The target was an AraC family transcriptional regulator from Veillonellaceae, possibly a single domain of it.

Target sequence: MSHITRPEIRKTVTYIKEHLSCNLSLRTIADEVFLSESYLSKLFKQEMNMNLMQYINQCRVREGEKILASSHESVDAISRRLGYHRTSYFCKIFKQYTGETPHAYRKKYNL

Starting nanobody, numbered sequentially along the chain: EVQLVESGGGVVQPGGSLRLSCVASRIIDRIFVLAWYRQTPGNQRDWLATIMGSGSANYADSVKGRFTVSRDNAKNTVYLQMNSLRPEDTALYYCRDLNDGYWGQGTLVTVSS

Predicted structure:
């Protein structure tokens, strides 16, 4: 985080990581950091080379990995806790970011 | 703490090829989404490519068709294959973990005529 030079983007990343289970949207985050939605979107892409929603998904999947590796919580329960409406979508996004399904991932950690 | 280590830099003639590697330390469970950048003296770091865990990648227009990014998840390693190198590709090349924003230390590529 310390190498992110723009304070507004630092606040955005911190806010996302602290609110993963919440309904995160461009509007909600823009309001939190006192920027317009379009300016935040542009600034975030410039700084992170990734759009905001892609970043949110990345953070949620990383948290999902931690839960999968340390608990027996069902994939359905994990997806809901991470703010996903549909478990099938969570599994698709998880595989996109990690290269494997949640079930396959958990098996690698002997759970 | 996260450490990324780039390697594979060196001196090469124009038209040549190099493959760079970015290896994550044991502190990172695995490389999630990784990007490559380069920097010339007095300039900002330029984004080159991003790769996801699935292997999906996108590229800056300046390197499309010449550079290819790939990954080996078992080795927690991401590669940058650079072909048809030109003198303007001379730079310090960095990898960056886009989840937490960590940078590697860089590996120097020199393309000299």
């Amino acid at each position: 985080m310390s190498h992110i030079t723009r304070p507004e983007i630092r606040k955005t990343v911190t806010y996302i990581k602290e609110h993963l289970s919440c309904n995160l949207s461009l509007r909600t985050i823009a309001d939190e950091v006192f920027l317009s939605e379009s300016y935040l979107s542009k600034l975030f892409k410039q700084e992170m080379n990734m759009n905001l929603m892609q970043y949110i998904n990345q953070c949620r999947v990383r948290e999902g990995e931690k839960i999968l590796a340390s608990s027996h919580e069902s994939v359905d329960a994990i997806s809901r806790r991470l703010g996903y409406h549909r478990t099938s979508y969570f599994c698709k996004i998880f595989k996109q970011y990690t290269g494997e399904t949640p079930h396959a991932y958990r098996k690698k950690y002997n759970l | 703490e996260v450490q990324l280590v780039e390697s594979g830099g060196g001196v090469v003639q124009p038209g040549g090829s190099l493959r760079l590697s970015c290896v994550a330390s044991r502190i990172i469970d695995r490389i999630f989404v990784l990007a490559w950048y380069r920097q010339t003296p007095g300039n900002q770091r330029d984004w080159l490519a991003t790769i996801m865990g699935s292997g999906s990648a996108n590229y800056a227009d300046s390197v499309k068709g010449r550079f290819t990014v790939s990954r080996d998840n078992a080795k927690n390693t991401v590669y940058l294959q650079m072909n048809s190198l030109r003198p303007e590709d001379t730079a310090l090349y960095y990898c960056r973990d886009l989840n937490d924003g960590y940078w590697g230390q860089g590996t120097l590529v020199t393309v000299s005529s």

All structures and effects on binding were computed by a structure prediction model, and none was measured.

The first mutant changed aspartate 97 to serine in the nanobody's CDR3, and was predicted to diminish binding. Asp97 had only grazed the target's Arg62, yet with serine the model could not place the nanobody reliably. The negative charge may have mattered near that arginine, but so light a contact explained little. The starting design was kept.

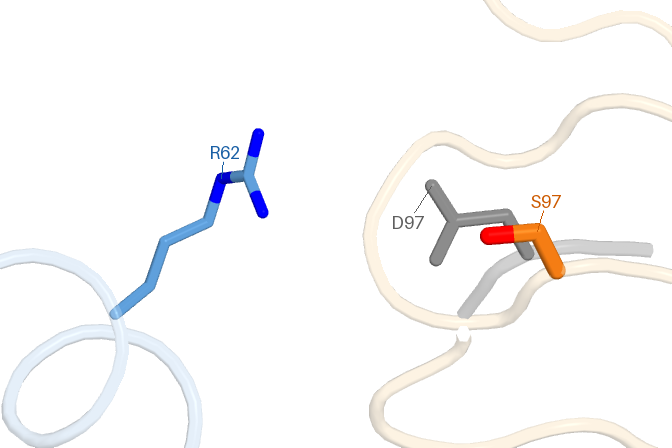
Aspartate 97 to serine near target Arg62, with the old side chain gray, the new one orange and target residues blue. In every panel, a dashed line is a polar contact in that particular model; the discussion ignores those that don't recur across predictions.

Changing arginine 30 to valine in CDR1 was also predicted to diminish binding. Arg30 had formed a salt bridge with the target's Glu65 and lain against Thr98, hydrogen bonding to its backbone, though it sat near the like charge of target Lys108. Valine gave no dependable complex, perhaps because its side chain offered nothing to these polar partners.

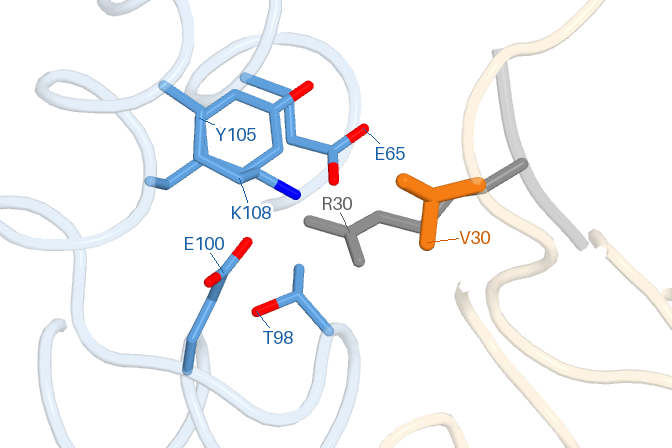
Arginine 30 to valine, with target Glu65, Thr98 and Lys108.

Glycine 101 to aspartate, in CDR3, diminished predicted binding relative to the start. Gly101 had just brushed the target's His3, and the mutant's position on the target was uncertain. Glycine allows backbone shapes that other residues resist, and the loop may have relied on that freedom.

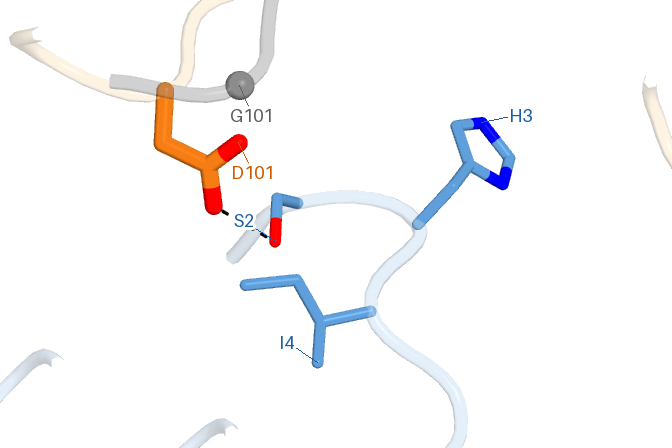
Glycine 101 to aspartate beside target Ser2, His3 and Ile4.

The next replacement, leucine 98 to proline in CDR3, was predicted to diminish binding. Leu98 had rested against the target's Met50 while its backbone hydrogen bonded to Gln58. No credible binding arrangement emerged with proline, which has a shorter reach and restricts the backbone, and so could have disturbed both interactions.

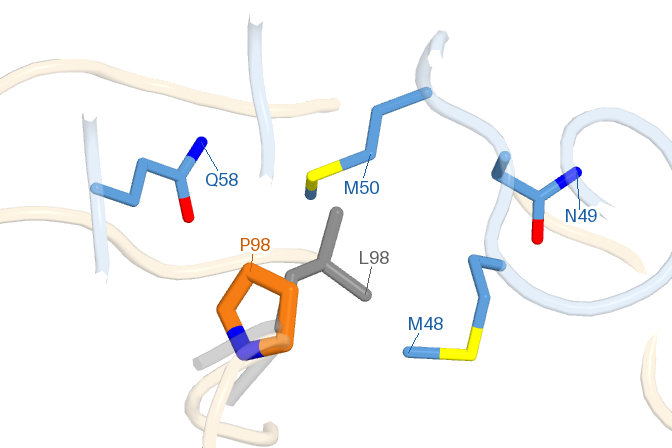
Leucine 98 to proline, with target Met48, Asn49, Met50 and Gln58.

In CDR2, serine 54 to histidine was expected to diminish binding. Ser54 had sat against the target's Gln96, hydrogen bonding to its main chain through both backbone and side chain. The mutant could not be docked with confidence, suggesting that a ring fitted this close approach less well than a small hydroxyl.

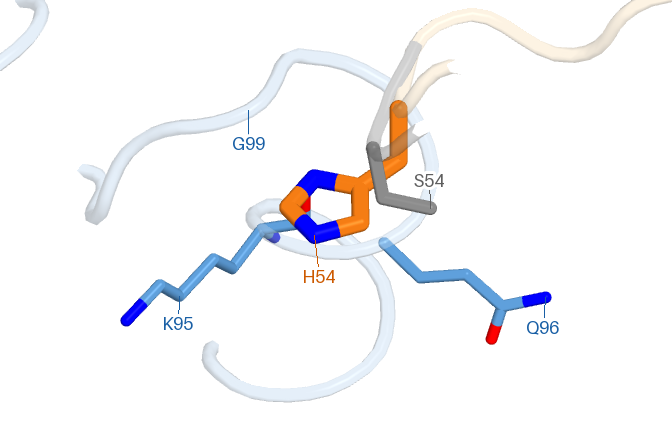
Serine 54 to histidine near target Lys95, Gln96 and Gly99.

Tyrosine 102 to phenylalanine, at the end of CDR3, left predicted binding about the same. The tyrosine had skimmed the target's His3, and phenylalanine skimmed Met1 and His3. Nanobody Arg96 lost its hydrogen bond to the backbone of target Glu47, at no evident cost. The tyrosine hydroxyl seemed dispensable, but with nothing gained the starting design stayed.

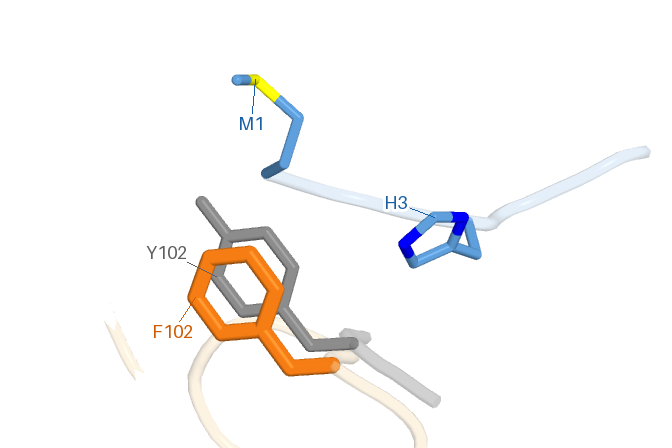
Tyrosine 102 to phenylalanine, with target Met1 and His3.

Arginine 30 to serine was predicted to boost binding. Arginine's salt bridge and its contacts with target Thr98 gave way to a hydrogen bond with Glu65 and a backbone hydrogen bond to Arg62, both on one target helix. Elsewhere, nanobody Val33, Ser54 and Arg96 lost contacts. Relief from repulsion by target Lys108 could not be the whole reason, since valine had also removed the charge, so being small and polar probably counted. This became the best design so far.

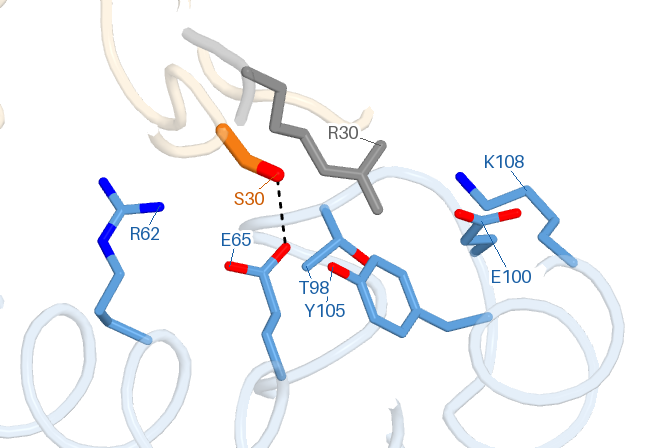
Arginine 30 to serine, with target Arg62, Glu65, Thr98 and Lys108.

On that background, methionine 52 to valine in CDR2 was predicted to diminish binding sharply. Met52 had lain across the target's Gln96 and Tyr97, near the end of a helix. With valine the modelled complex became unreliable, plausibly because the short, branched side chain could not cover that surface.

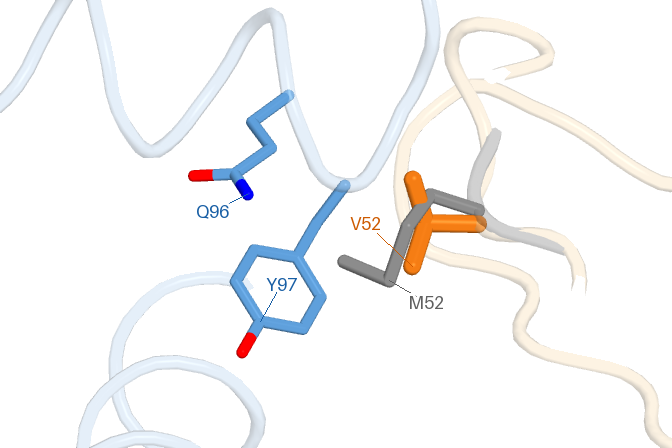
Methionine 52 to valine, laid onto the earlier design's pose, with target Gln96 and Tyr97.

A large drop in predicted binding followed the replacement of the neighboring glycine 53 to phenylalanine. In the best design so far, Gly53 had lightly touched the target from Gln96 through Gly99. The model found no convincing placement for the mutant. There was probably no room for a ring where the two backbones ran so close.

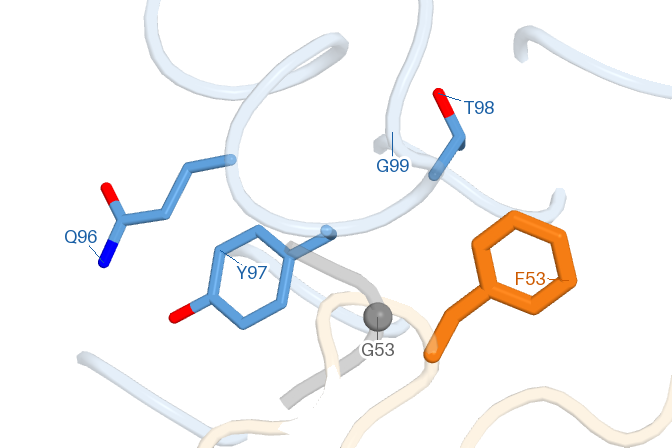
Glycine 53 to phenylalanine against target Gln96, Tyr97, Thr98 and Gly99.

Aspartate 100 to methionine, in CDR3, was predicted to diminish binding greatly. Asp100 had made a backbone hydrogen bond with the target's Met1, and the mutant had no well-defined bound position. In the starting design this aspartate had also paired with target Lys17 and Arg62, so losing an acid near those positive charges was a plausible cause.

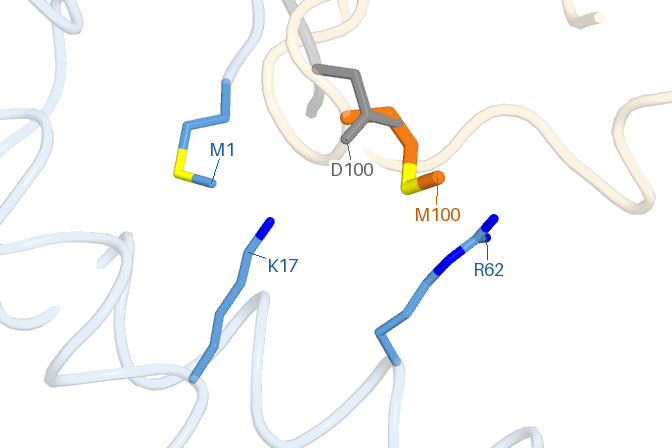
Aspartate 100 to methionine, with target Met1, Lys17 and Arg62.

Changing asparagine 99 to phenylalanine in CDR3 boosted predicted binding. In the best design so far, Asn99 had simply leaned on the target's Gln58. Phenylalanine spread across Lys17, Tyr55, Gln58, Cys59 and Arg62, and its backbone hydrogen bonded to Tyr55. Salt bridges also appeared from nanobody Asp29 to target Arg62 and from Asp100 to target Lys17. The ring seemed to fill an underused helical surface, where even charged residues offered hydrocarbon stems. Phe99 was carried forward with Ser30.

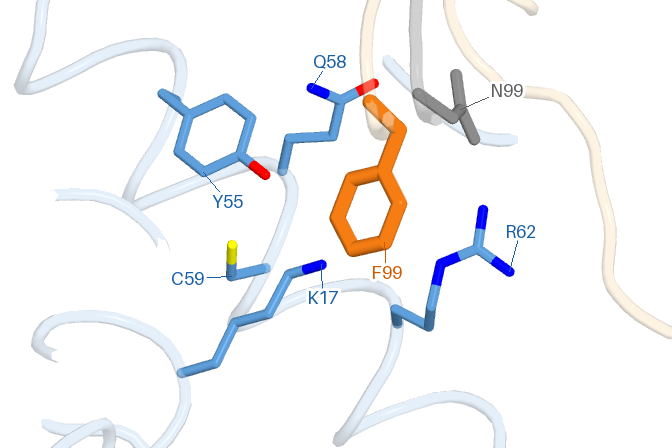
Asparagine 99 to phenylalanine among target Lys17, Tyr55, Gln58, Cys59 and Arg62.

Leucine 98 to arginine was predicted to diminish binding severely. Leucine's contact had been with the target's Met50, and arginine yielded no trustworthy complex. Taken with the proline mutant, this suggested that the site preferred a nonpolar side chain of leucine's reach, with no added charge or backbone constraint.

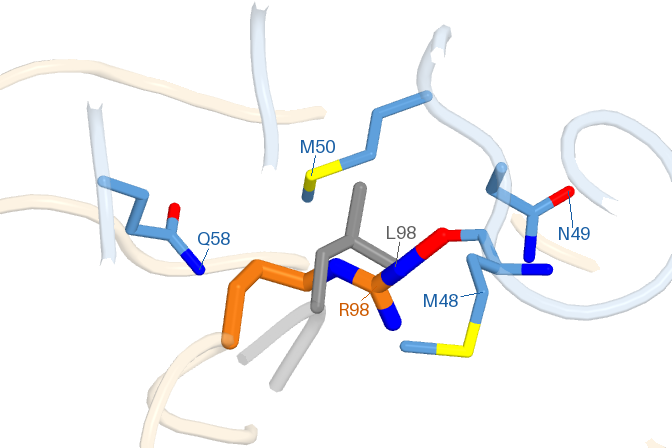
Leucine 98 to arginine, with target Met48, Asn49, Met50 and Gln58.

For glycine 101 to threonine, the prediction was greatly diminished binding. Where glycine had grazed the target's His3, threonine pressed against Ile4. Nanobody Tyr37, Asp97 and Trp103 gained contacts with target Asn49, Arg62 and His3, respectively, while Asp29 lost its hold on target Arg62 and Phe99 left target Tyr55. As with aspartate, a side chain here may have distorted the loop, and the new contacts did not compensate.

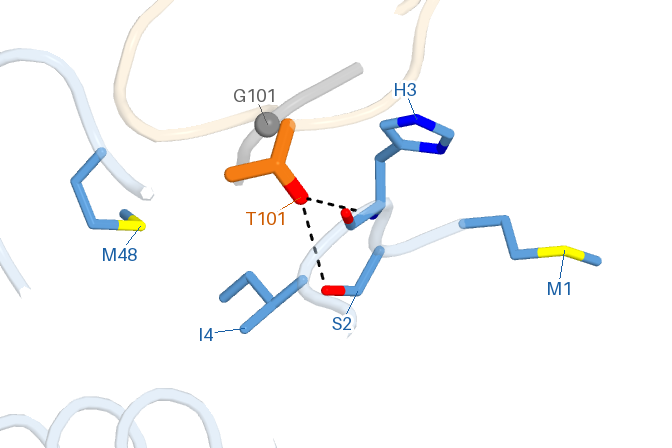
Glycine 101 to threonine, with target His3, Ile4 and Met48.

Aspartate 29 to alanine, in CDR1, was predicted to boost binding. Alanine still touched the target's Arg62 but gave up the salt bridge. Nanobody Gly53 gained a backbone hydrogen bond with target Gln96, whereas Phe99 and Asp100 lost their contacts with target Lys17, and Phe99 its hydrogen bond to target Tyr55. These changes did not readily explain the improvement. Ala29 joined the best design so far.

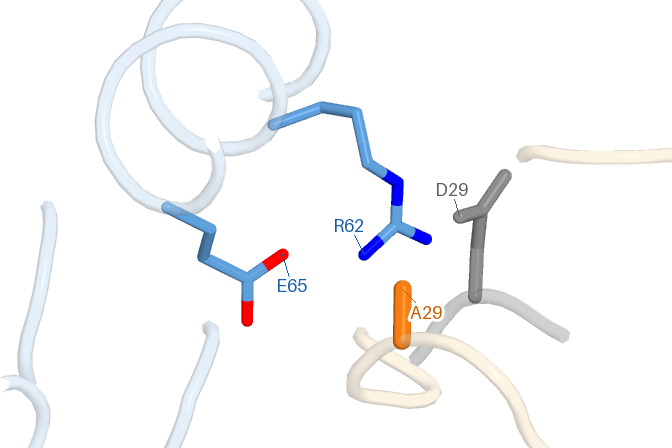
Aspartate 29 to alanine near target Arg62 and Glu65.

The CDR1 replacement phenylalanine 32 to leucine was expected to boost binding. Phe32 had lodged between target helices, against Gln58, Val61, Arg62, Glu65, Tyr97 and Thr98. Leucine kept all but Glu65 and Tyr97. Nanobody Val33 now reached target Met50 and Gln58, and Gly53 switched its backbone hydrogen bond from target Gln96 to Tyr97, though Phe99 no longer rested on target Tyr55. The slimmer side chain may have let its neighbors settle closer, and it was retained.

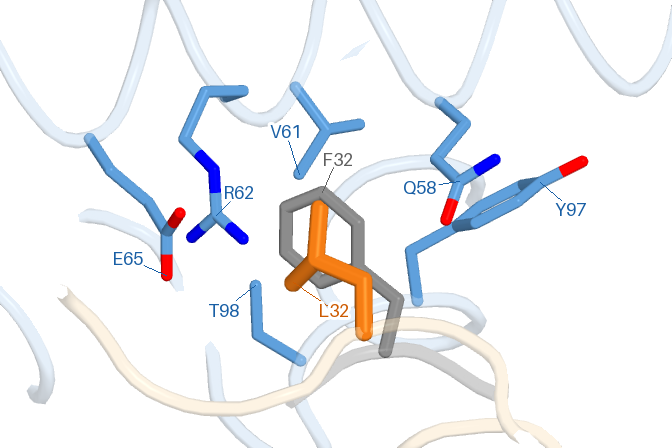
Phenylalanine 32 to leucine among target Gln58, Val61, Arg62, Glu65, Tyr97 and Thr98.

Methionine 52 to phenylalanine made little difference to predicted binding. The ring kept methionine's contact with the target's Tyr97 but not with Gln96. Given the valine result, the position appeared to need a fairly large nonpolar side chain, without demanding a particular one. Met52 stayed.

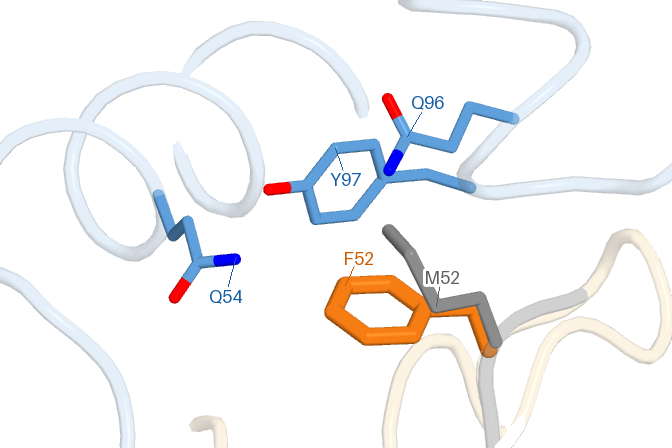
Methionine 52 to phenylalanine, with target Gln54, Gln96 and Tyr97.

Predicted binding was also essentially unchanged by asparagine 58 to threonine in CDR2. Neither residue made a lasting contact with the target, which probably explained the indifference. The replacement was not adopted.

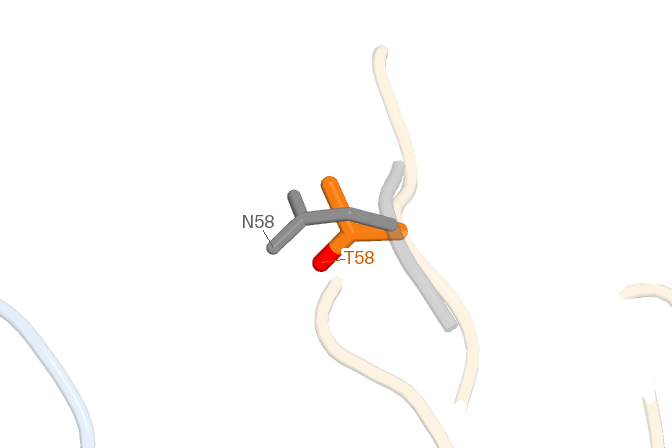
Asparagine 58 to threonine, with no target residue close enough to be drawn.

Leucine 32 to valine was predicted to diminish binding substantially. Valine touched the target's Gln58 and Tyr97 but lost leucine's contacts with Val61, Arg62 and Thr98, and nanobody Ser30 lost its backbone hydrogen bond to target Arg62. Smaller was evidently not always better: leucine seemed to fit a site that phenylalanine crowded and valine underfilled.

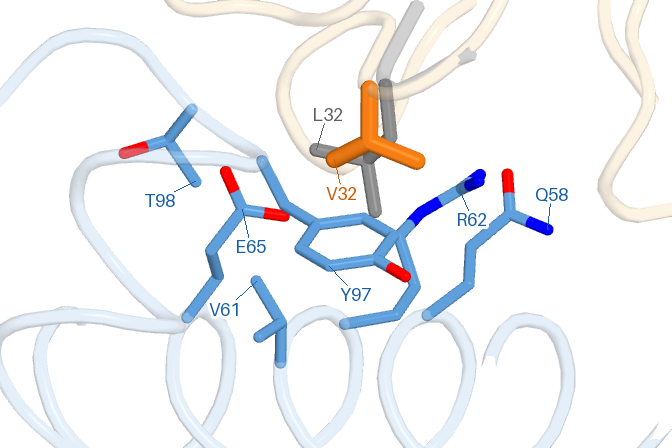
Leucine 32 to valine among target Gln58, Val61, Arg62, Glu65, Tyr97 and Thr98.

Valine 33 to tryptophan, in CDR1, greatly diminished predicted binding. Tryptophan kept valine's contacts with the target's Met50, Gln58 and Tyr97 and added Gln54, while nanobody Leu32 gained contact with target Tyr97. The contacts alone did not account for the drop, although the bulky ring may have strained the fit. Val33 was kept.

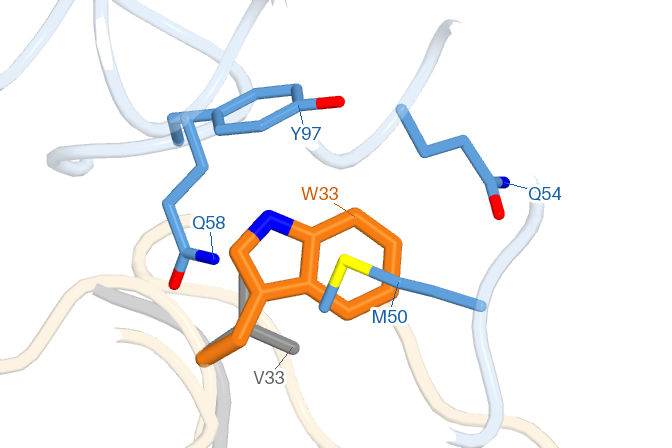
Valine 33 to tryptophan, with target Met50, Gln54, Gln58 and Tyr97.

The best design overall combined aspartate 29 to alanine, arginine 30 to serine, phenylalanine 32 to leucine and asparagine 99 to phenylalanine. It was predicted to bind far better than the start, with a confidently modelled interface.

Final sequence: EVQLVESGGGVVQPGGSLRLSCVASRIIASILVLAWYRQTPGNQRDWLATIMGSGSANYADSVKGRFTVSRDNAKNTVYLQMNSLRPEDTALYYCRDLFDGYWGQGTLVTVSS

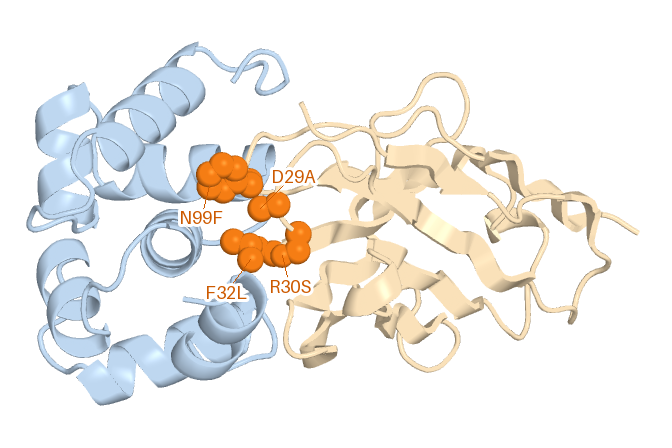
The whole final complex, with the target pale blue, the nanobody pale orange and side chains that differ from the start as orange spheres.

Against this target, the predictions favored nonpolar side chains sized to the helical surface around its Gln58, Arg62 and Tyr97. In the nanobody that meant leucine at 32, compact valine at 33, methionine or phenylalanine at 52, leucine at 98 against target Met50, and an aromatic ring at 99 reaching target Lys17 and Cys59. Small residues were favored around them: alanine at 29, serine at 30 beside target Arg62, and Gly53 and Ser54 bonding to the backbone of target Tyr97 and Gln96. Acids at 97 and 100 were worth keeping. In the final model Asp100 again paired with target Lys17, while the untested Arg96 and Trp47 met target Glu47 and Asn49.

The predictions disfavored added bulk at nanobody positions 33, 53 and 54, valine at 30, 32 or 52, proline or arginine at 98, and giving up Gly101. Extra contacts and salt bridges were unreliable guides, and how well each side chain fitted its space seemed to matter more.